# A minibinder against bacterial acyl carrier protein

The target is a bacterial acyl carrier protein: MDNQEIQNQVFAIISEKLDKKVSEISEKLNKNVSEISLMNDLGADSLDSVELVMGLEEKFDISIEDEKVEELKTIGDIVSYISANITTKG

The starting binder is: PPPIPSAEAVRQITELAGLVAERYPELRDEAFGAVGRVLARPGLDDRQARTALIRAVMEILRRHRAQ

The two are predicted to dock like this:
Amino acid sequence: MDNQEIQNQVFAIISEKLDKKVSEISEKLNKNVSEISLMNDLGADSLDSVELVMGLEEKFDISIEDEKVEELKTIGDIVSYISANITTKG
Amino acid sequence: PPPIPSAEAVRQITELAGLVAERYPELRDEAFGAVGRVLARPGLDDRQARTALIRAVMEILRRHRAQ
């Protein structure tokens, strides 16, 4: 699975969980999607972040360390993490 | 003396529990119980306290979804 495909799937999950059209927000803010902050740009709270991580674990069949949850602040952070871990899933 | 979480970290973990209770009212006692257990632990710094509550919340939500 290439990085663009991972980004598209992450995008869909975030849009669903946060009930936001992330592509529209990216366009309105004139920002690269990877630079979009979950909290600052999408209005996610800390519970949204936890539930998003749980959804990502389920979708990609990976395990995300508890310590990592608060470090995944942008869409780019999430995509990079999943790309690195999807092939090392145990 | 062992570290204790700052007032900001306490606020952050309490806020997370409050969000759980708001979204899942039936989990209110479990969520705030987890905060109490985290804050009762000696030797946690801010990051450790936040991580401990994140772990506890994920466990609560996983259990809830399995029902």
């Amino acid at each position: 699975m290439d990085n663009q495909e991972i980004q598209n799937q992450v995008f869909a999950i975030i849009s669903e969980k946060l009930d936001k059209k992330v592509s529209e927000i990216s366009e309105k803010l004139n920002k690269n999607v990877s630079e979009i902050s979950l909290m600052n740009d999408l209005g996610a709270d800390s519970l949204d972040s936890v539930e998003l991580v749980m959804g990502l674990e389920e979708k990609f069949d990976i395990s995300i360390e508890d310590e990592k949850v608060e470090e995944l602040k942008t869409i780019g952070d999430i995509v990079s993490y999943i790309s690195a871990n999807i092939t090392t899933k145990g | 003396p062992p570290p204790i979480p700052s007032a900001e970290a306490v606020r952050q973990i309490t806020e997370l529990a409050g969000l759980v209770a708001e979204r899942y009212p039936e989990l209110r006692d479990e969520a705030f119980g987890a905060v109490g257990r985290v804050l009762a632990r000696p030797g946690l710094d801010d990051r450790q306290a936040r991580t401990a509550l994140i772990r506890a919340v994920m466990e609560i939500l996983r259990r809830h979804r399995a029902q």

All structures and all gains or losses in binding described here are computed predictions, and none has been checked by experiment.

## Helix 1 beside target Ser46 and Leu47

The first trial, L16W, replaces a binder leucine that lies against target Ser46 and Leu47. It is predicted to be strongly deleterious, so the starting design remains the baseline. The tryptophan hydrogen-bonds to Ser46 and reaches target Val50 but gives up Leu47, suggesting that the broad ring fits this spot less well than leucine.

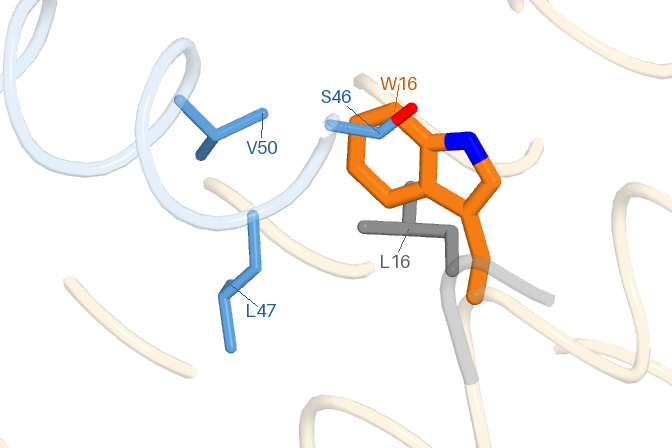
L16W beside target Ser46, Leu47 and Val50, with the old side chain gray, the new one orange and target residues blue. Each close-up shows one of several predicted models, with close polar atoms joined by dashes; the text counts only contacts that most of the models share.

## Helix 3 around target Met54

Next comes L53F+M58R. Binder Leu53 has no persistent contact with the target, while Met58 rests on target Met54. The pair ranks higher and becomes the baseline. Phe53 also stays clear of the target, but Arg58 runs along target Val50 and Met54, forms salt bridges with Glu57 and Asp66, and hydrogen-bonds to the Ile64 backbone. Arginine's aliphatic stem and charged tip plausibly suit a greasy patch edged with acids, though this trial cannot separate the two mutations.

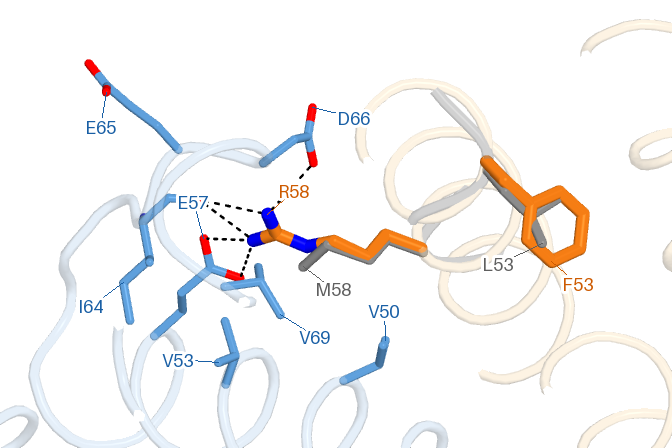
L53F+M58R, with target residues including Val50, Glu57, Ile64 and Asp66.

R58Y changes only that arginine, with its links to target Glu57, Asp66 and Ile64. The design ranks far lower. Tyrosine touches target Val53 and Met54 but makes none of those polar interactions, and binder Arg47, Arg50 and Ile54 lose contacts too. Covering the nonpolar patch is apparently no substitute for engaging its acidic rim.

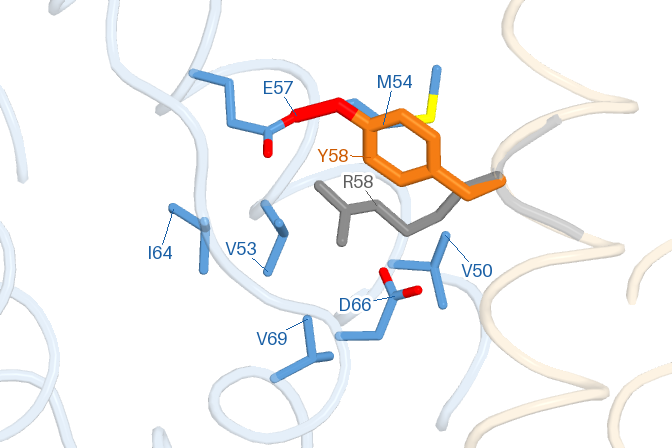
R58Y among target Val53, Met54, Glu57 and Asp66.

L16I+L19T+I54M+R58F spans both contacting helices. In the baseline, binder Leu16 meets target Ser46 and Leu47, Leu19 meets Asp45 and Leu47, Ile54 meets Val69 and Glu70, and Arg58 bridges the acids. The combination is predicted to be highly deleterious. Phe58 lies against target Val50, Val53, Asp66 and Val69 without salt bridges, Thr19 keeps only Leu47, and binder Ile16 and Met54 merely graze the surface. Looser packing and lost charge pairing may both contribute.

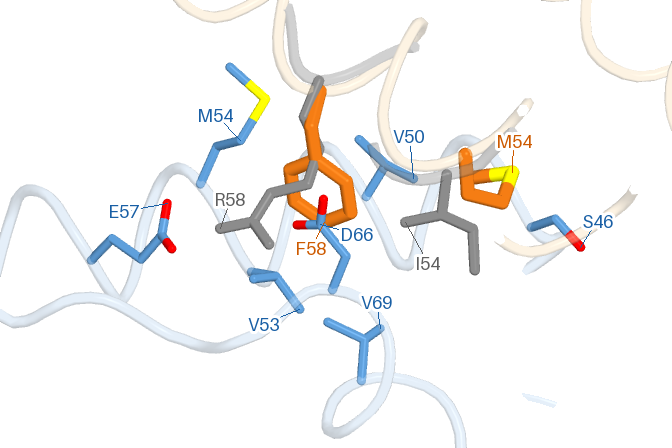
I54M+R58F near target Ser46, Val50, Val53, Asp66 and Val69.

With I54F+R58F, rings replace the isoleucine beside target Val69 and Glu70 and the arginine between Glu57 and Asp66. This falls far below the baseline. Both rings reach target Val50, with Phe54 keeping Val69 and Phe58 adding Val53, but the hydrophobic contact probably cannot repay the missing salt bridges.

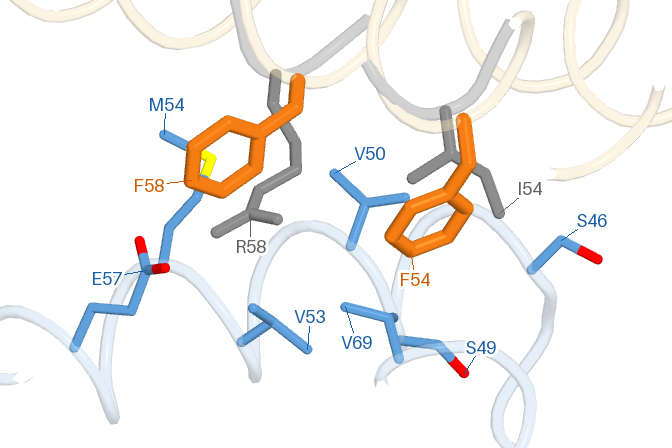
I54F+R58F beside target Val50, Val53 and Val69.

## Both helices and the target's acidic residues

L16I+R23V+R47Y+R58E alters the leucine on target Ser46 and Leu47, along with three binder arginines. Arg23 pairs with target Asp45, Asp48 and Glu51, Arg47 with Glu71, and Arg58 with Glu57 and Asp66. The variant ranks much lower, and it cannot be placed reliably on the target, so there are no new contacts to read. Stripping positive charge and adding a carboxylate would be expected to weaken binding to so acidic a surface.

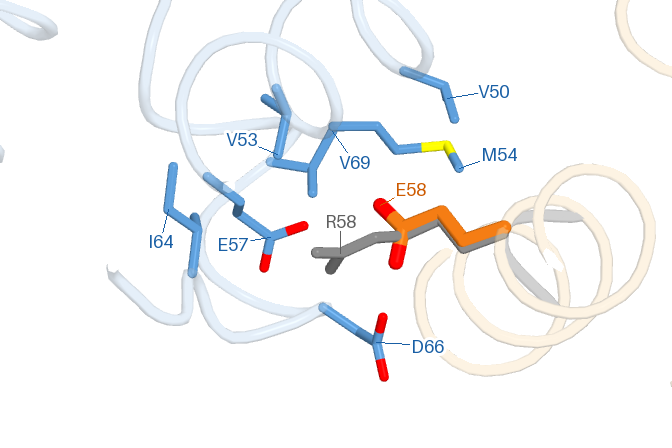
R58E laid onto the earlier design's pose, near target Glu57, Ile64 and Asp66.

In L16R+L61A, the binder leucines concerned touch target Ser46 and Leu47, and target Met54, respectively. The predicted effect is strongly deleterious. The binder shifts, with Arg16 pairing with target Glu70 and Leu19 leaving Asp45 and Leu47, while Ala61 still touches Met54. The new salt bridge may come at the cost of helix 1's seating, although the alanine's share is unknown.

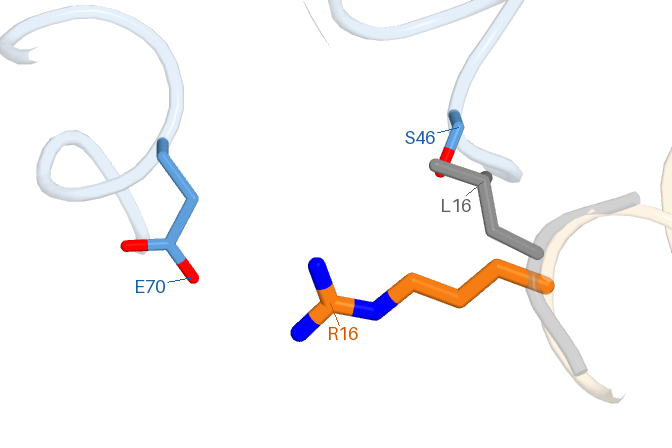
L16R with target Ser46 and Glu70, the old binder laid onto the new pose.

A21G+R58M changes binder Ala21, which has no lasting target contact, and returns the acid-bridging Arg58 to methionine. It ranks lower. Met58 covers target Val50, Val53 and Met54, but the polar links are gone. Since Phe53 is still present, this points toward arginine as the source of the earlier gain, with the glycine as a complication.

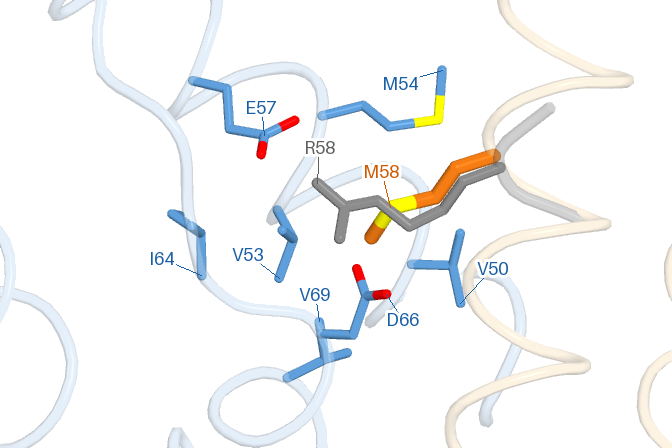
R58M among target Val50, Val53, Met54, Glu57 and Asp66.

R23A trims the binder arginine that pairs with target Asp45, Asp48 and Glu51 and leans on Leu47. The mutation is predicted to be neutral, and the baseline keeps Arg23. Alanine only brushes Leu47, while binder Val20 loses Leu47 and Arg58 loses Val50. Perhaps these salt bridges earn little more than it costs to draw their charges out of water.

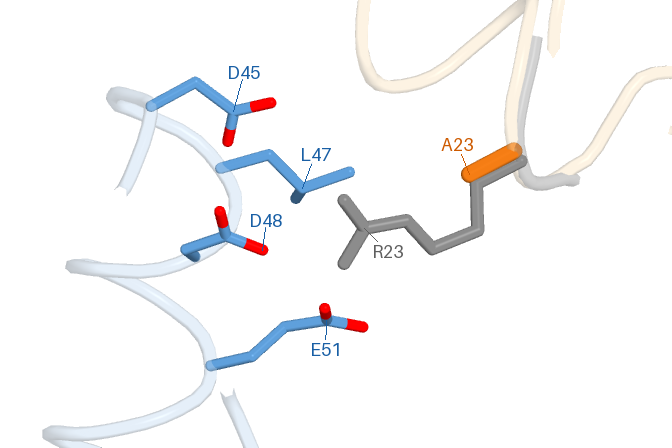
R23A facing target Asp45, Leu47, Asp48 and Glu51.

R47H+R50L+R58H+L61I runs along helix 3. Binder Arg47 holds target Glu71 and the Glu67 backbone, Arg50 pairs with Glu70, Arg58 pairs with Glu57 and Asp66, and Leu61 touches Met54. The result ranks far lower. His47 hydrogen-bonds to Glu70, Leu50 scarcely reaches it, and Ile61 keeps Met54. His58 still hydrogen-bonds to Glu57 and Asp66, but histidine is mostly uncharged, so the combined loss of positive charge is a likely cause.

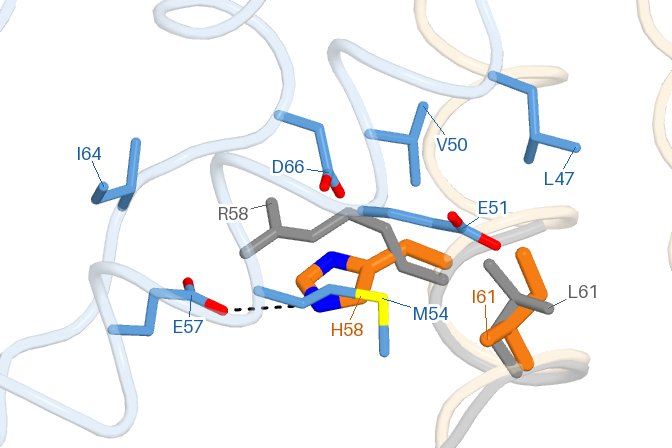
R58H+L61I near target Met54, Glu57 and Asp66.

L19P+R47L+R50K+R58M changes the same three acid-paired arginines, plus the leucine against target Asp45 and Leu47. Together they are predicted to be severely deleterious. Leu47 of the binder disengages, Lys50 only skims target Glu70, and Met58 retains just Met54. Pro19 still touches target Leu47, but proline may disturb helix 1 on top of the lost salt bridges.

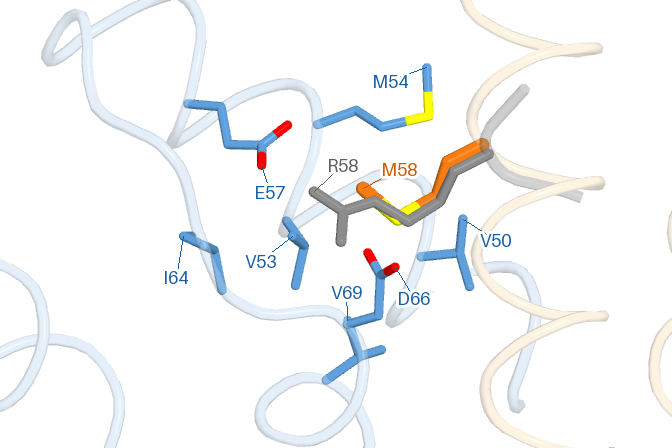
R58M with target Met54, Glu57, Ile64 and Asp66.

## The end of helix 1 near target Asp45

L19W+Y24E+T51Q+V57I replaces binder Leu19, on target Asp45 and Leu47; Tyr24, hydrogen-bonded to Glu51; Thr51, against Asp66 and Glu67; and Val57, in faint contact with Leu47 and Val50. It ranks far below the baseline and yields no trustworthy model of the complex. Crowding by larger side chains and repulsion between binder Glu24 and target Glu51 are both possible.

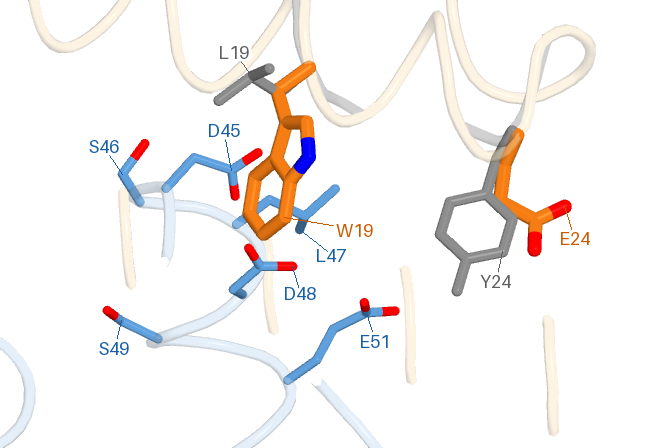
L19W+Y24E laid onto the earlier design's pose, beside target Asp45, Leu47 and Glu51.

L19N alone puts an amide where leucine meets target Asp45 and Leu47. It is predicted to be beneficial and joins the baseline. Asn19 keeps both neighbors and adds a hydrogen bond to target Ser46. Binder Leu16 gains Val50 and Tyr24 gains Leu47, while Ile54 loses Glu70 and Arg58 loses Val50. A compact polar side chain able to reach Ser46 seems to suit this partly polar site; the earlier threonine made no such bond.

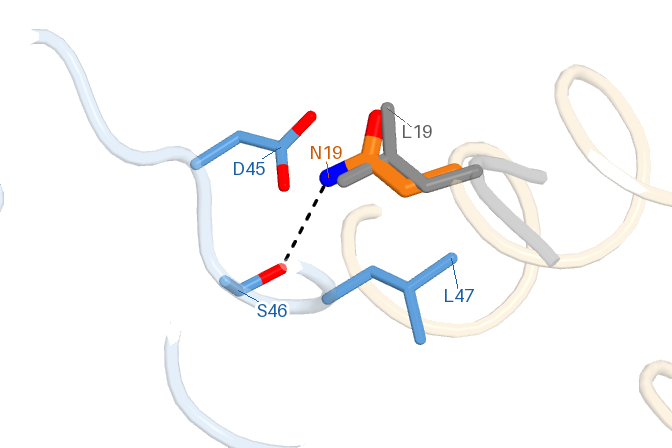
L19N beside target Asp45, Ser46 and Leu47.

## The binder's body and the start of helix 3

Neither binder residue changed in V10I+A21G keeps a contact with the target. The pair ranks about level with the baseline and is not carried forward. The new residues also stay out of the interface. This tolerance of glycine suggests that the drop with A21G+R58M comes mainly from losing arginine.

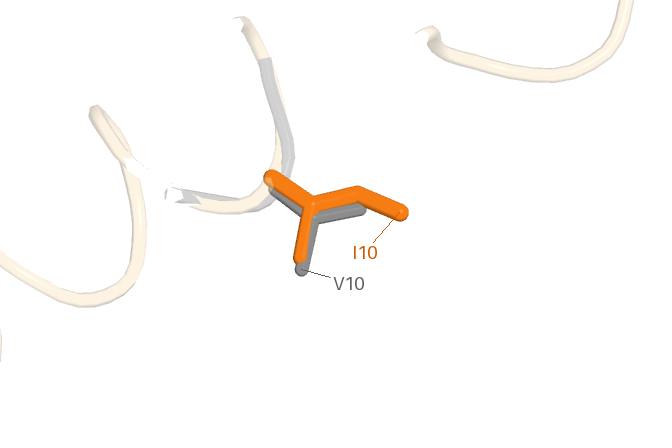
V10I, with no target residue close enough to draw.

P1S+I4S+V10I+A56D changes the binder's N-terminal loop and helices 1 and 3, all at positions without sustained target contact. It ranks higher, and all four mutations enter the baseline. None of the new residues engages the target, so the contacts do not explain the gain, and no single mutation can take the credit.

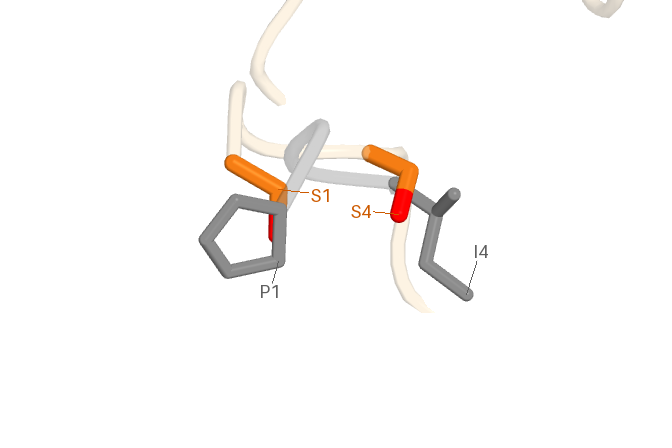
P1S+I4S, with no target residue near enough to be shown.

R47A removes a binder side chain that now pairs with target Glu70 and Glu71 and hydrogen-bonds to the Glu67 backbone. The prediction is neutral, and Arg47 stays. Alanine has no stable target contact, which suggests that those interactions add little net benefit.

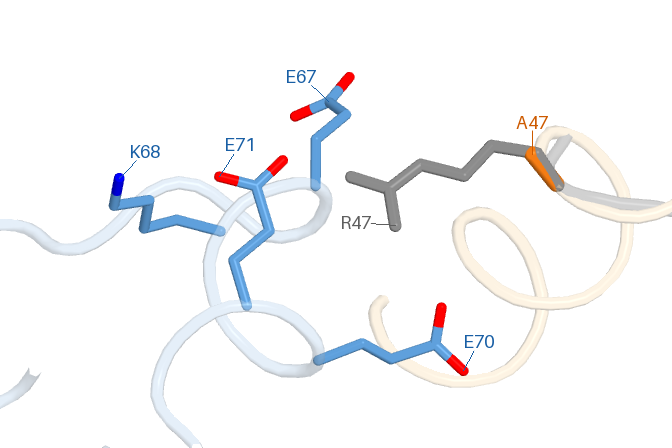
R47A beside target Glu67, Lys68, Glu70 and Glu71.

## The whole interface

The best design carries P1S+I4S+V10I+L19N+L53F+A56D+M58R, ranks far higher than the start, and has a confidently predicted interface: SPPSPSAEAIRQITELAGNVAERYPELRDEAFGAVGRVLARPGLDDRQARTAFIRDVREILRRHRAQ

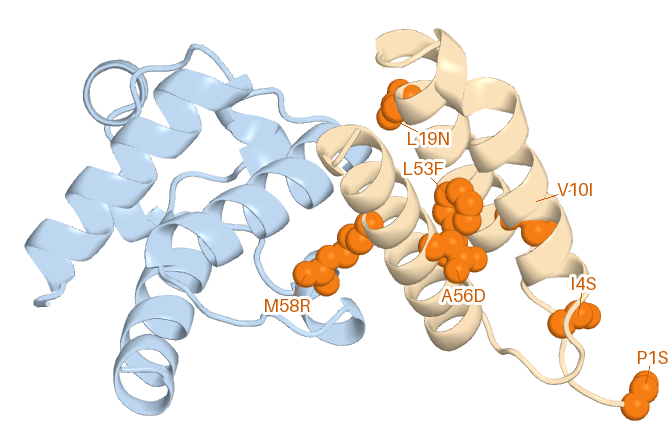
The final complex, with the target pale blue, the binder pale orange and side chains that differ from the start as orange spheres.

The predictions most clearly favor arginine at binder position 58, where it crosses target Met54 and reaches Glu57, Asp66 and the Ile64 backbone. Every variant replacing it ranks lower, although only tyrosine is tested alone. On helix 1 they favor leucine at 16, against target Ser46, Leu47 and Val50, and asparagine at 19, hydrogen-bonded to Ser46.

Binder Ile54 and Leu61 supply nonpolar contact, while Tyr24 and Arg50 engage target Glu51 and Glu70. These are sensible to keep, but they change only in combinations, so their individual worth is uncertain. Arg23 and Arg47 can each become alanine with little predicted effect, so a modelled salt bridge need not be an important one.

The predictions disfavor tryptophan at 16, aromatic rings at 58, and combinations that put arginine at 16, remove several arginines, or aim new carboxylates at the target's acids. They favor modest hydrophobic side chains over the target's nonpolar patch, with positive charge placed where that patch meets Glu57 and Asp66.